# Mutating an antibody Fv against a bacterial UBP-type domain

The target is a bacterial UBP-type domain-containing protein: MPAPTATPQADRCQECGSTWNLRLCATCGHVGCCESQHGDARTHALASGHPVIYQMPAESGFIWCYAERRYVG

The starting Fv, its heavy (HC) and light (LC) chains each numbered sequentially, is: VH: QVQLVQSGAEVKKPGSSVKVSCKASGYTFETYYLHWVRQAPGQGLEWIGVILPEYDLDAYNQKFKGRATITADKSTSTAYMELSSLRSEDTAVYYCARSEPYYDPDKISLDVWGQGTLVTVSS VL: QIQLTQSPSSLSASVGDRVTITCSASSSLNYVYWYQQKPGKAPKAWIYKTSNLESGVPSRFSGSGSGTDYTLTISSLQPEDFATYYCQQNIYSPITFGGGTKVEIK

Backbone model:
């Protein structure tokens, strides 16, 4: 599975401003909040077609694929 | 040939609901993202939401959350968008459009569009 | 949500003219998409990820840009290029489109 290849676009959720439980889009670097908050990372993934995210911090976080509904890596 | 064919035009009263269908052919329906986008007369495009039929995963523009419901029937390769509590400002042409399958996301554009379904909301 | 401001909203030009349409985003994006729409028809995918032409799009079309500023250029306008062009972004949720640029042939 790929290491993080995209640089985070922000230090907080780009839609709502949350600073915790953030997800990093592996494709474009979008940063969004988790589903227990507003689910902005999930909405981005489905809308953009970029299905893989890293839990932030990306170096130690899990890797999840929304489209296949499974952890990767 | 890849094709999306939508149900016919609808005239609705305020406060009612409409359900538009979008039948897909020529590709593996369940693995491509399918979006709904509307266009009010003489105006631009507005995204409503998306579904990935394989796992029934849907997401919505927050503006429509609570009023729009997107579903898919894999056995008939048909997606649906239902919009409730209709108002005159919901008068628009409603389009379905697909984007790349989740296992091969190269372009990620809305590459095939349905012909559109005019929904008119008037009293 | 991200506002995409297209400029101009409409233009008239002669066959053979170079036409440039701009799309300005309220926040930095990785890329944009462009769609062509003719009256009474659904939009068609035209340019993906800023600069890549969809299949069948004539080579007189090009796209460029980065950050907040993107352009679609037609190097030598043809009569069949009469249409409205929309930019679109999918980096921020929700997906948003520009207001469109209507291109008319003099």

All structures and binding effects here are computed, not measured.

## HC Leu57Pro

What does HC Leu57Pro do in CDR-H2?

Predicted affinity decreases sharply. The leucine packs against target Leu46, Ala67 and Arg69, whereas the variant has no reliable bound structure. Proline may both remove that packing and distort the backbone.

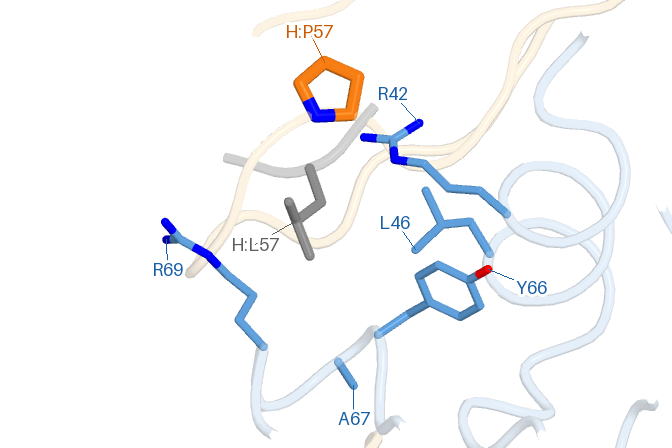
HC Leu57Pro is overlaid on the earlier pose, old side chain gray and new orange, with target Arg42, Leu46, Ala67 and Arg69 in blue. The close-ups each come from a single predicted structure, whose polar contacts are dashed; the text follows the consensus of the predictions, so the two can differ.

## HC Tyr33Met and LC Tyr31Ser

How do HC Tyr33Met in CDR-H1 and LC Tyr31Ser in CDR-L1 fare?

Computed binding goes down steeply. HC Tyr33 rests on target Leu46 and Gly49, and LC Tyr31 hydrogen-bonds to target His50. Without both rings the Fv cannot be placed confidently, and either loss could be responsible.

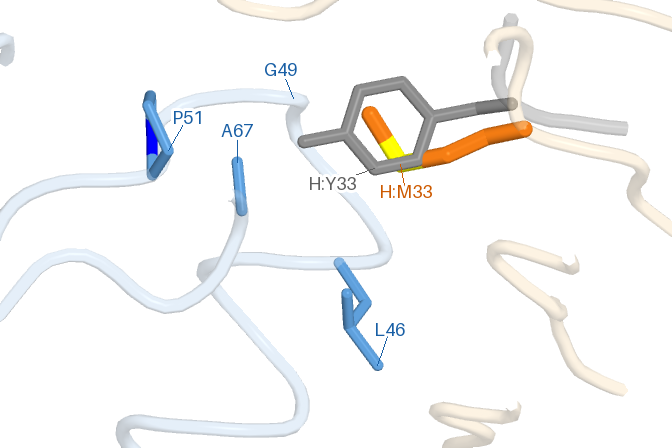
HC Tyr33Met appears with target Leu46, Gly49, Pro51 and Ala67.

## HC Ile108Gly

What follows from HC Ile108Gly in CDR-H3?

Predicted binding is improved, and this variant becomes the working design. Isoleucine only grazes target Ser48, Gly49 and His50, and glycine makes no lasting contact. The contacts do not explain the gain, though glycine may let the loop settle more easily.

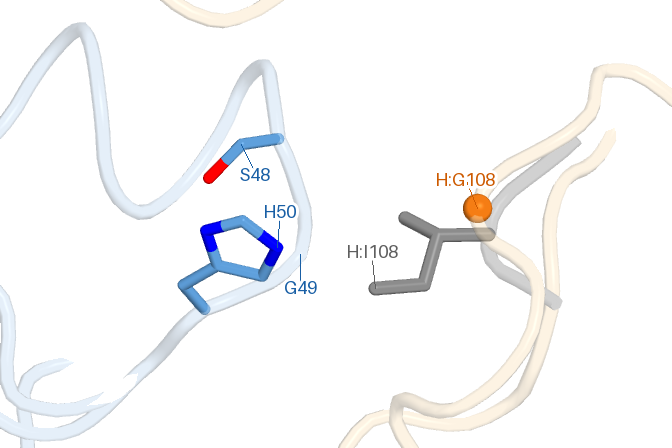
HC Ile108Gly is shown with target Ser48, Gly49 and His50.

## HC Tyr33Ser and HC Tyr55Leu

What if HC Tyr33Ser joins HC Tyr55Leu in CDR-H2?

The pair is expected to reduce affinity. Serine gives up the packing on target Leu46 and Gly49, while leucine keeps target Arg69 but loses Ala67. HC Leu52 and Leu57 also lose packing, suggesting that CDR-H2 loosens more widely.

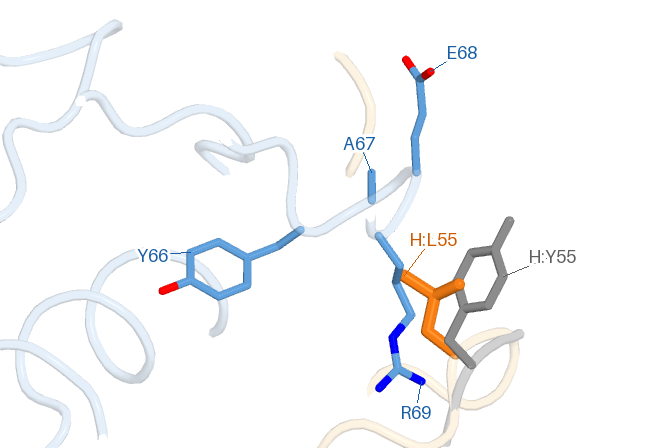
HC Tyr55Leu appears with target Tyr66 through Arg69.

## HC Ala59Ile and LC Asn90Thr

What comes of HC Ala59Ile in CDR-H2 with LC Asn90Thr in CDR-L3?

Predicted binding is greatly reduced. Both original residues lie against the target helix, the alanine on its Thr43 and Leu46, the asparagine on its Ser48. Branched replacements may fit poorly there, but no dependable structure emerges to show it.

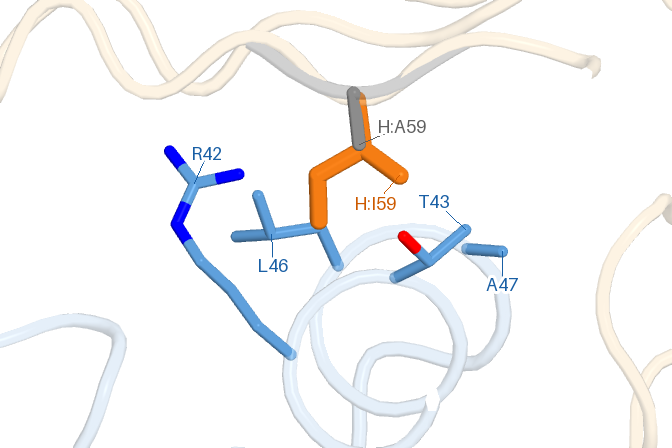
HC Ala59Ile is laid onto the earlier pose with target Arg42, Thr43, Leu46 and Ala47.

## LC Ile91Glu

How does CDR-L3 respond to LC Ile91Glu?

Computed binding goes far down. Isoleucine packs against target Cys28 while its backbone hydrogen-bonds to target His44. The variant's placement is uncertain, but burying a charge where a nonpolar side chain sits is plausibly costly.

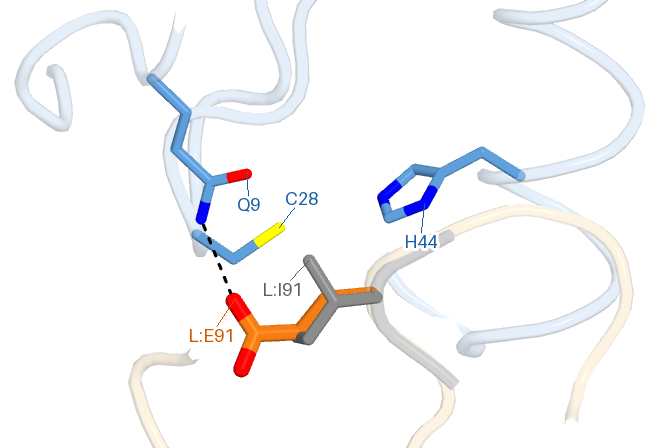
LC Ile91Glu is drawn with target Gln9, Cys28 and His44.

## HC Pro105Thr and LC Ile95Pro

What happens with HC Pro105Thr in CDR-H3 and LC Ile95Pro in CDR-L3?

Predicted binding is essentially unchanged, so the working design stays. HC Pro105 skims target Gly49 and Pro51, whereas threonine packs against His50; LC Pro95 keeps the contact with target Ala47. LC Ser93 gains a hydrogen bond to the target's His44 backbone and LC Tyr31 loses its bond to target His50, changes that may cancel.

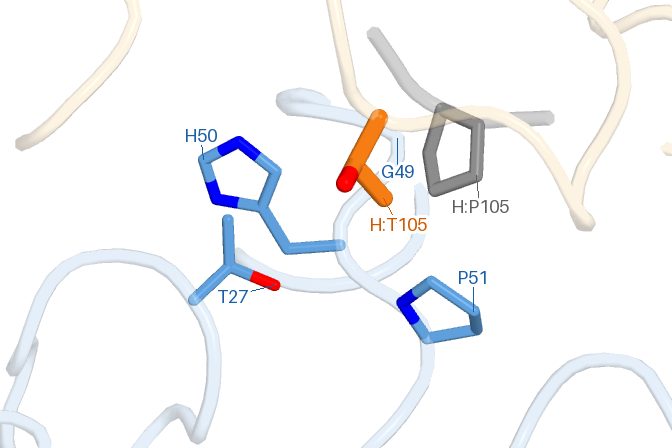
HC Pro105Thr appears with target Thr27, Gly49, His50 and Pro51.

## HC Tyr33Lys and LC Ile95Val

Where do HC Tyr33Lys and LC Ile95Val lead?

Predicted affinity decreases greatly, and no convincing complex forms in the model. Lysine puts a charge in place of the ring covering target Leu46 and Gly49, while valine shortens the side chain that meets target Ala47. Either could weaken nonpolar packing.

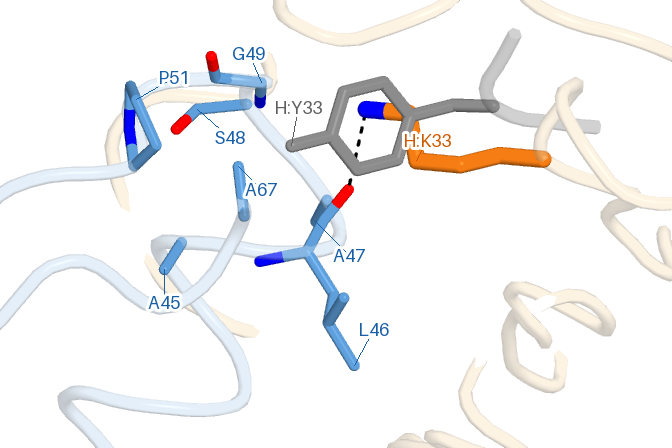
HC Tyr33Lys is shown with target Ala45 through Gly49, Pro51 and Ala67.

## HC Pro105Asp and LC Ile91Leu

What is the effect of HC Pro105Asp with LC Ile91Leu?

Together they are expected to reduce affinity severely. Aspartate brings charge where proline brushes target Gly49 and Pro51, and leucine moves the branch point of the side chain touching target Cys28. With two mutations and no trustworthy structure, the cause remains open.

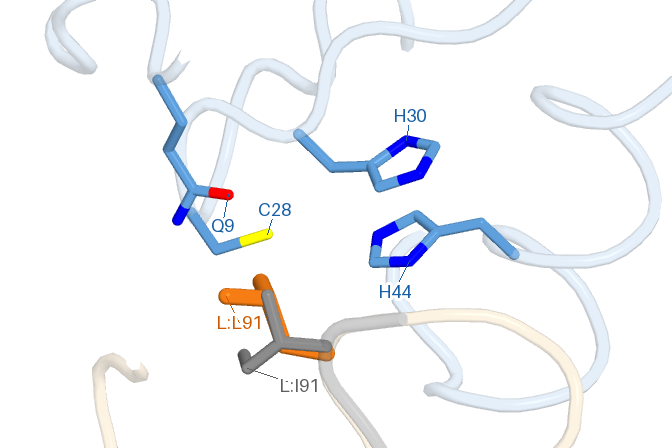
LC Ile91Leu is overlaid on the earlier pose with target Gln9, Cys28, His30 and His44.

## HC Leu57Phe and LC Ser93Lys

How does HC Leu57Phe combine with LC Ser93Lys in CDR-L3?

Computed binding goes down sharply, leaving the bound arrangement unresolved. HC Leu57 lies against target Leu46, Ala67 and Arg69. LC Ser93 touches target Glu15 and Thr43, bonding to Glu15 through its own backbone. Either bulkier replacement may crowd its site, even though lysine could in principle pair with glutamate.

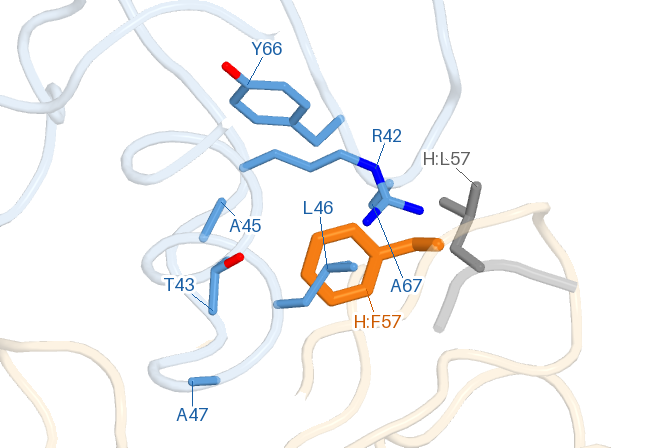
HC Leu57Phe is laid onto the earlier pose with target Arg42, Leu46, Tyr66 and Ala67.

## HC Glu30Asp and LC Ile91Gln

What do HC Glu30Asp in CDR-H1 and LC Ile91Gln change?

Predicted binding is reduced. Neither acid at HC position 30 steadily touches the target. Glutamine keeps the backbone bond to target His44 but trades Cys28 for packing and a hydrogen bond with target Gln9. LC Asn30 loses its own bond to that residue, suggesting competition, and LC Tyr31 loses its bond to target His50.

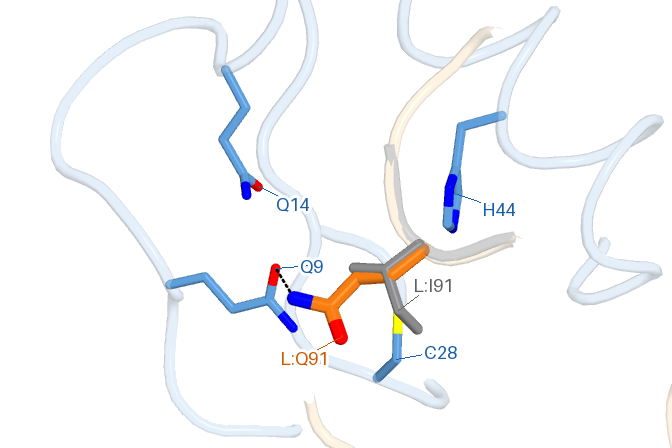
LC Ile91Gln appears with target Gln9, Gln14, Cys28 and His44.

## HC Pro105Tyr and LC Ile95Met

How does a variant with HC Pro105Tyr and LC Ile95Met compare?

Predicted affinity decreases. Tyrosine packs against target Pro51, which proline only grazes, and methionine meets target Ala47 as isoleucine does. These contacts leave the decline unexplained.

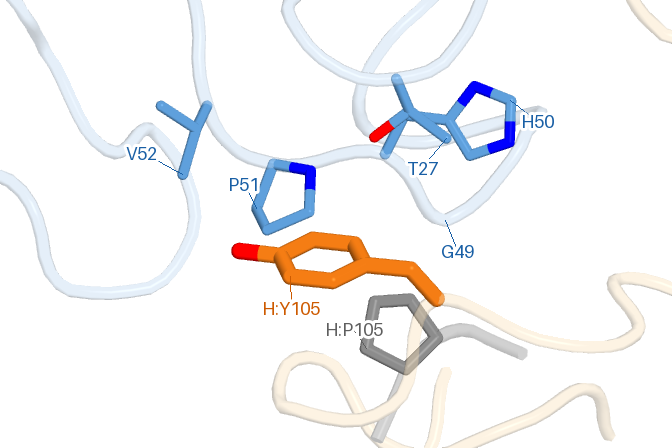
HC Pro105Tyr is drawn with target Thr27 and Gly49 through Val52.

## HC Leu52Asn and LC Tyr31Phe

What results from HC Leu52Asn in CDR-H2 plus LC Tyr31Phe?

Computed binding goes down. Asparagine scarcely reaches target Ala67, where leucine packs, and HC Tyr55 and Leu57 lose that contact too. Phenylalanine touches target His50 but lacks the hydroxyl to hydrogen-bond with it. A new bond from HC Tyr55 to the target's Glu68 backbone apparently does not compensate.

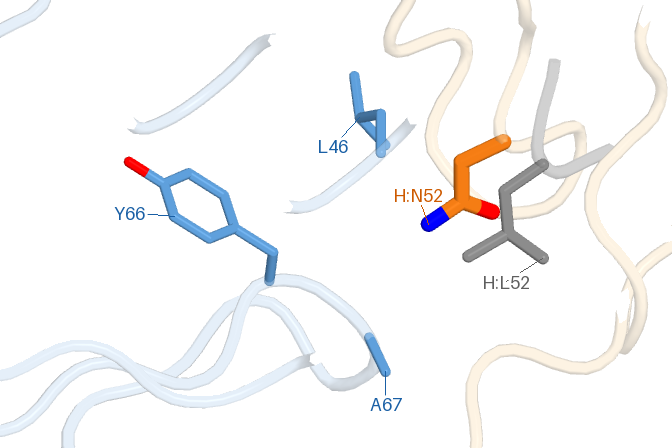
HC Leu52Asn is shown with target Leu46, Tyr66 and Ala67.

## HC Tyr33Asn and HC Asp58Tyr

What if HC Tyr33Asn accompanies HC Asp58Tyr in CDR-H2?

Predicted binding is much reduced, with no credible placement of the Fv. In the working design, the HC Asp58 backbone bonds to target Arg42, and HC Tyr33 covers target Leu46 and Gly49. The ring's loss again coincides with a decline, though never in isolation.

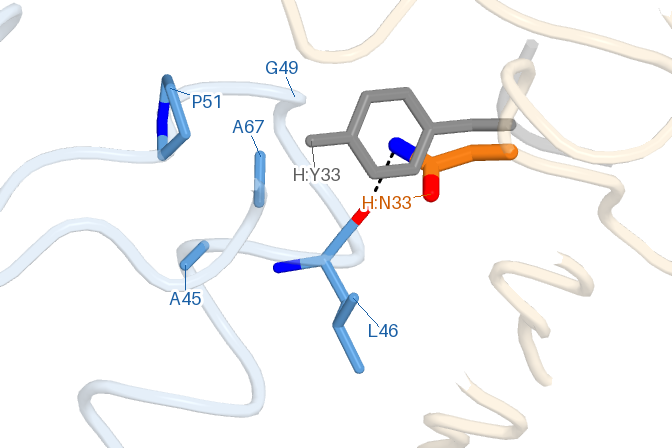
HC Tyr33Asn appears with target Leu46, Gly49, Pro51 and Ala67.

## LC Ser93Asn and LC Ile95Trp

How do LC Ser93Asn and LC Ile95Trp act together?

They are expected to reduce affinity greatly. Serine sits against target Glu15 and Thr43, and isoleucine against target Ala47. The new contacts cannot be assigned reliably, but larger side chains may hold CDR-L3 away from the helix.

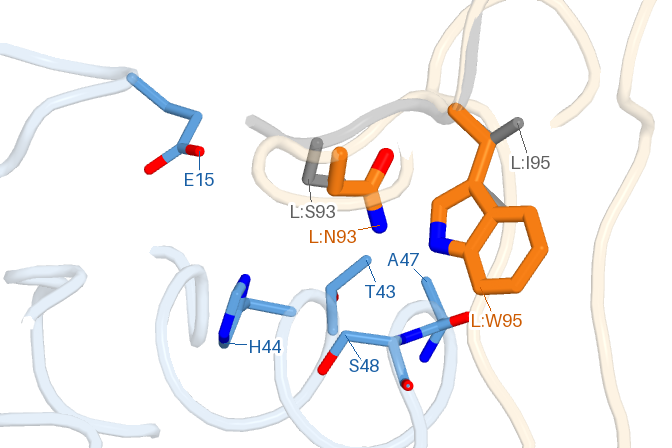
LC Ser93Asn and LC Ile95Trp are overlaid on the earlier pose with target Glu15, Thr43, His44, Ala47 and Ser48.

## HC Tyr55Asn and HC Ser99Ile

What comes of HC Tyr55Asn with HC Ser99Ile in CDR-H3?

Predicted affinity increases, and both mutations enter the working design. Asparagine keeps tyrosine's contact with target Arg69 and replaces packing on target Ala67 with a hydrogen bond to its backbone. Isoleucine lightly touches target Ala47, whereas serine has no stable contact. Either change may outweigh HC Leu57 losing target Ala67.

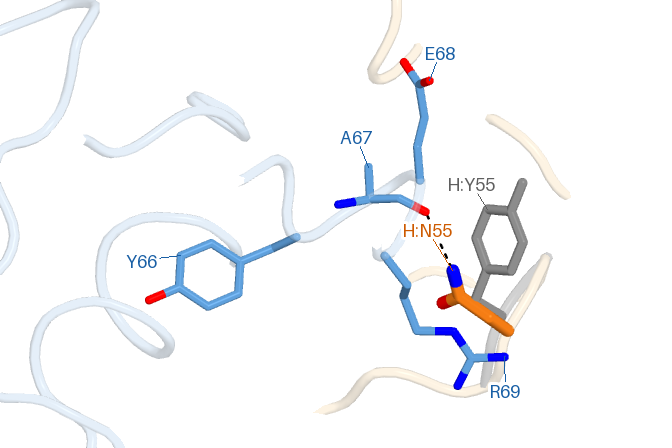
HC Tyr55Asn is drawn with target Tyr66 through Arg69.

## LC Ile91Asp

What does LC Ile91Asp do?

Computed binding goes down. Aspartate gives up both the packing on target Cys28 and the backbone bond to target His44. It hydrogen-bonds to target Gln9, but LC Asn30 loses its bond there, so the exchange probably adds little.

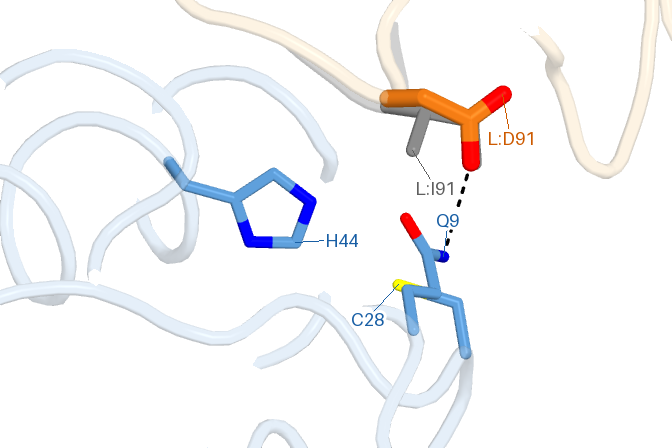
LC Ile91Asp appears with target Gln9, Cys28 and His44.

## HC Leu57Glu and LC Ile91Leu

How do HC Leu57Glu and LC Ile91Leu fare?

Predicted binding is improved, and the working design takes both. Glutamate retains the packing on target Leu46, adds packing on Arg69 and forms salt bridges with target Arg42 and Arg69. HC Asn55 gains hydrogen bonds with target Tyr66 and Arg69.

LC Leu91 shifts from target Cys28 to Gln9 and His30, keeping its backbone bond to His44. Meanwhile HC Tyr102 loses target Glu68, and LC Asn30 loses its bonds to target Gln9 and Cys28. Charge pairing plausibly helps, but neither mutation is tested alone. Leucine's earlier result alongside HC Pro105Asp may reflect that partner or the different background.

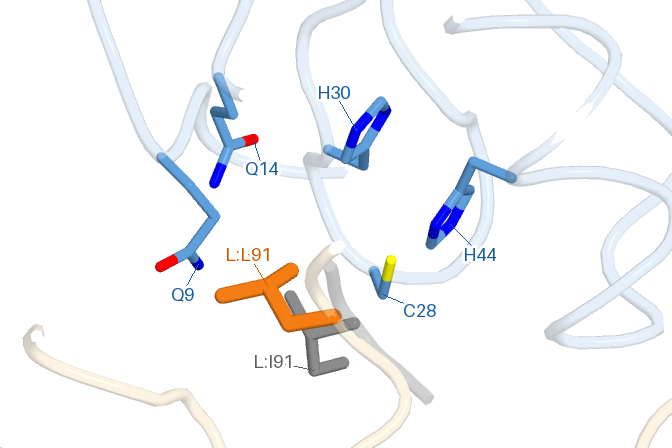
LC Ile91Leu is shown with target Gln9, Gln14, Cys28, His30 and His44.

## What does this target want from a binder?

The best design carries HC Tyr55Asn, Leu57Glu, Ser99Ile and Ile108Gly with LC Ile91Leu. Its predicted binding is greatly improved over the start, and its interface is modelled with confidence.

Its sequence is: VH: QVQLVQSGAEVKKPGSSVKVSCKASGYTFETYYLHWVRQAPGQGLEWIGVILPENDEDAYNQKFKGRATITADKSTSTAYMELSSLRSEDTAVYYCARIEPYYDPDKGSLDVWGQGTLVTVSS VL: QIQLTQSPSSLSASVGDRVTITCSASSSLNYVYWYQQKPGKAPKAWIYKTSNLESGVPSRFSGSGSGTDYTLTISSLQPEDFATYYCQQNLYSPITFGGGTKVEIK

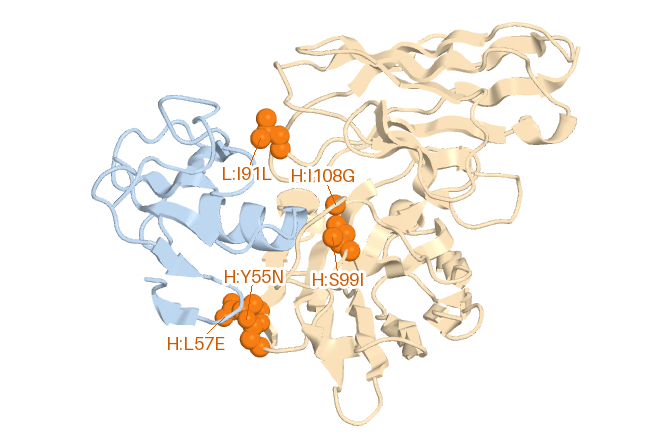
The final complex shows the target in pale blue, the binder in pale orange and the mutated side chains as orange spheres.

The predictions favor close packing around the target helix. HC Tyr33, Val50 and Ala59 cover target Leu46, while HC His35, HC Trp47 and LC Ile95 meet target Ala47. They point to keeping the ring at HC 33, small residues at HC 59 and LC 93, and moderate size at LC 95, though this evidence comes from paired mutations.

Beside the helix, they favor leucine at HC 52 against target Ala67, asparagine at HC 55 to bond with the target backbone, and glutamate at HC 57 between target Arg42 and Arg69. LC 91 appears to suit an aliphatic residue that preserves the backbone bond to target His44. Glycine at HC 108 gives the only gain traced to a single mutation.

The predictions disfavor proline at HC 57, acids at LC 91 and, less certainly, extra bulk against the helix or new hydrogen bonds that merely displace existing ones.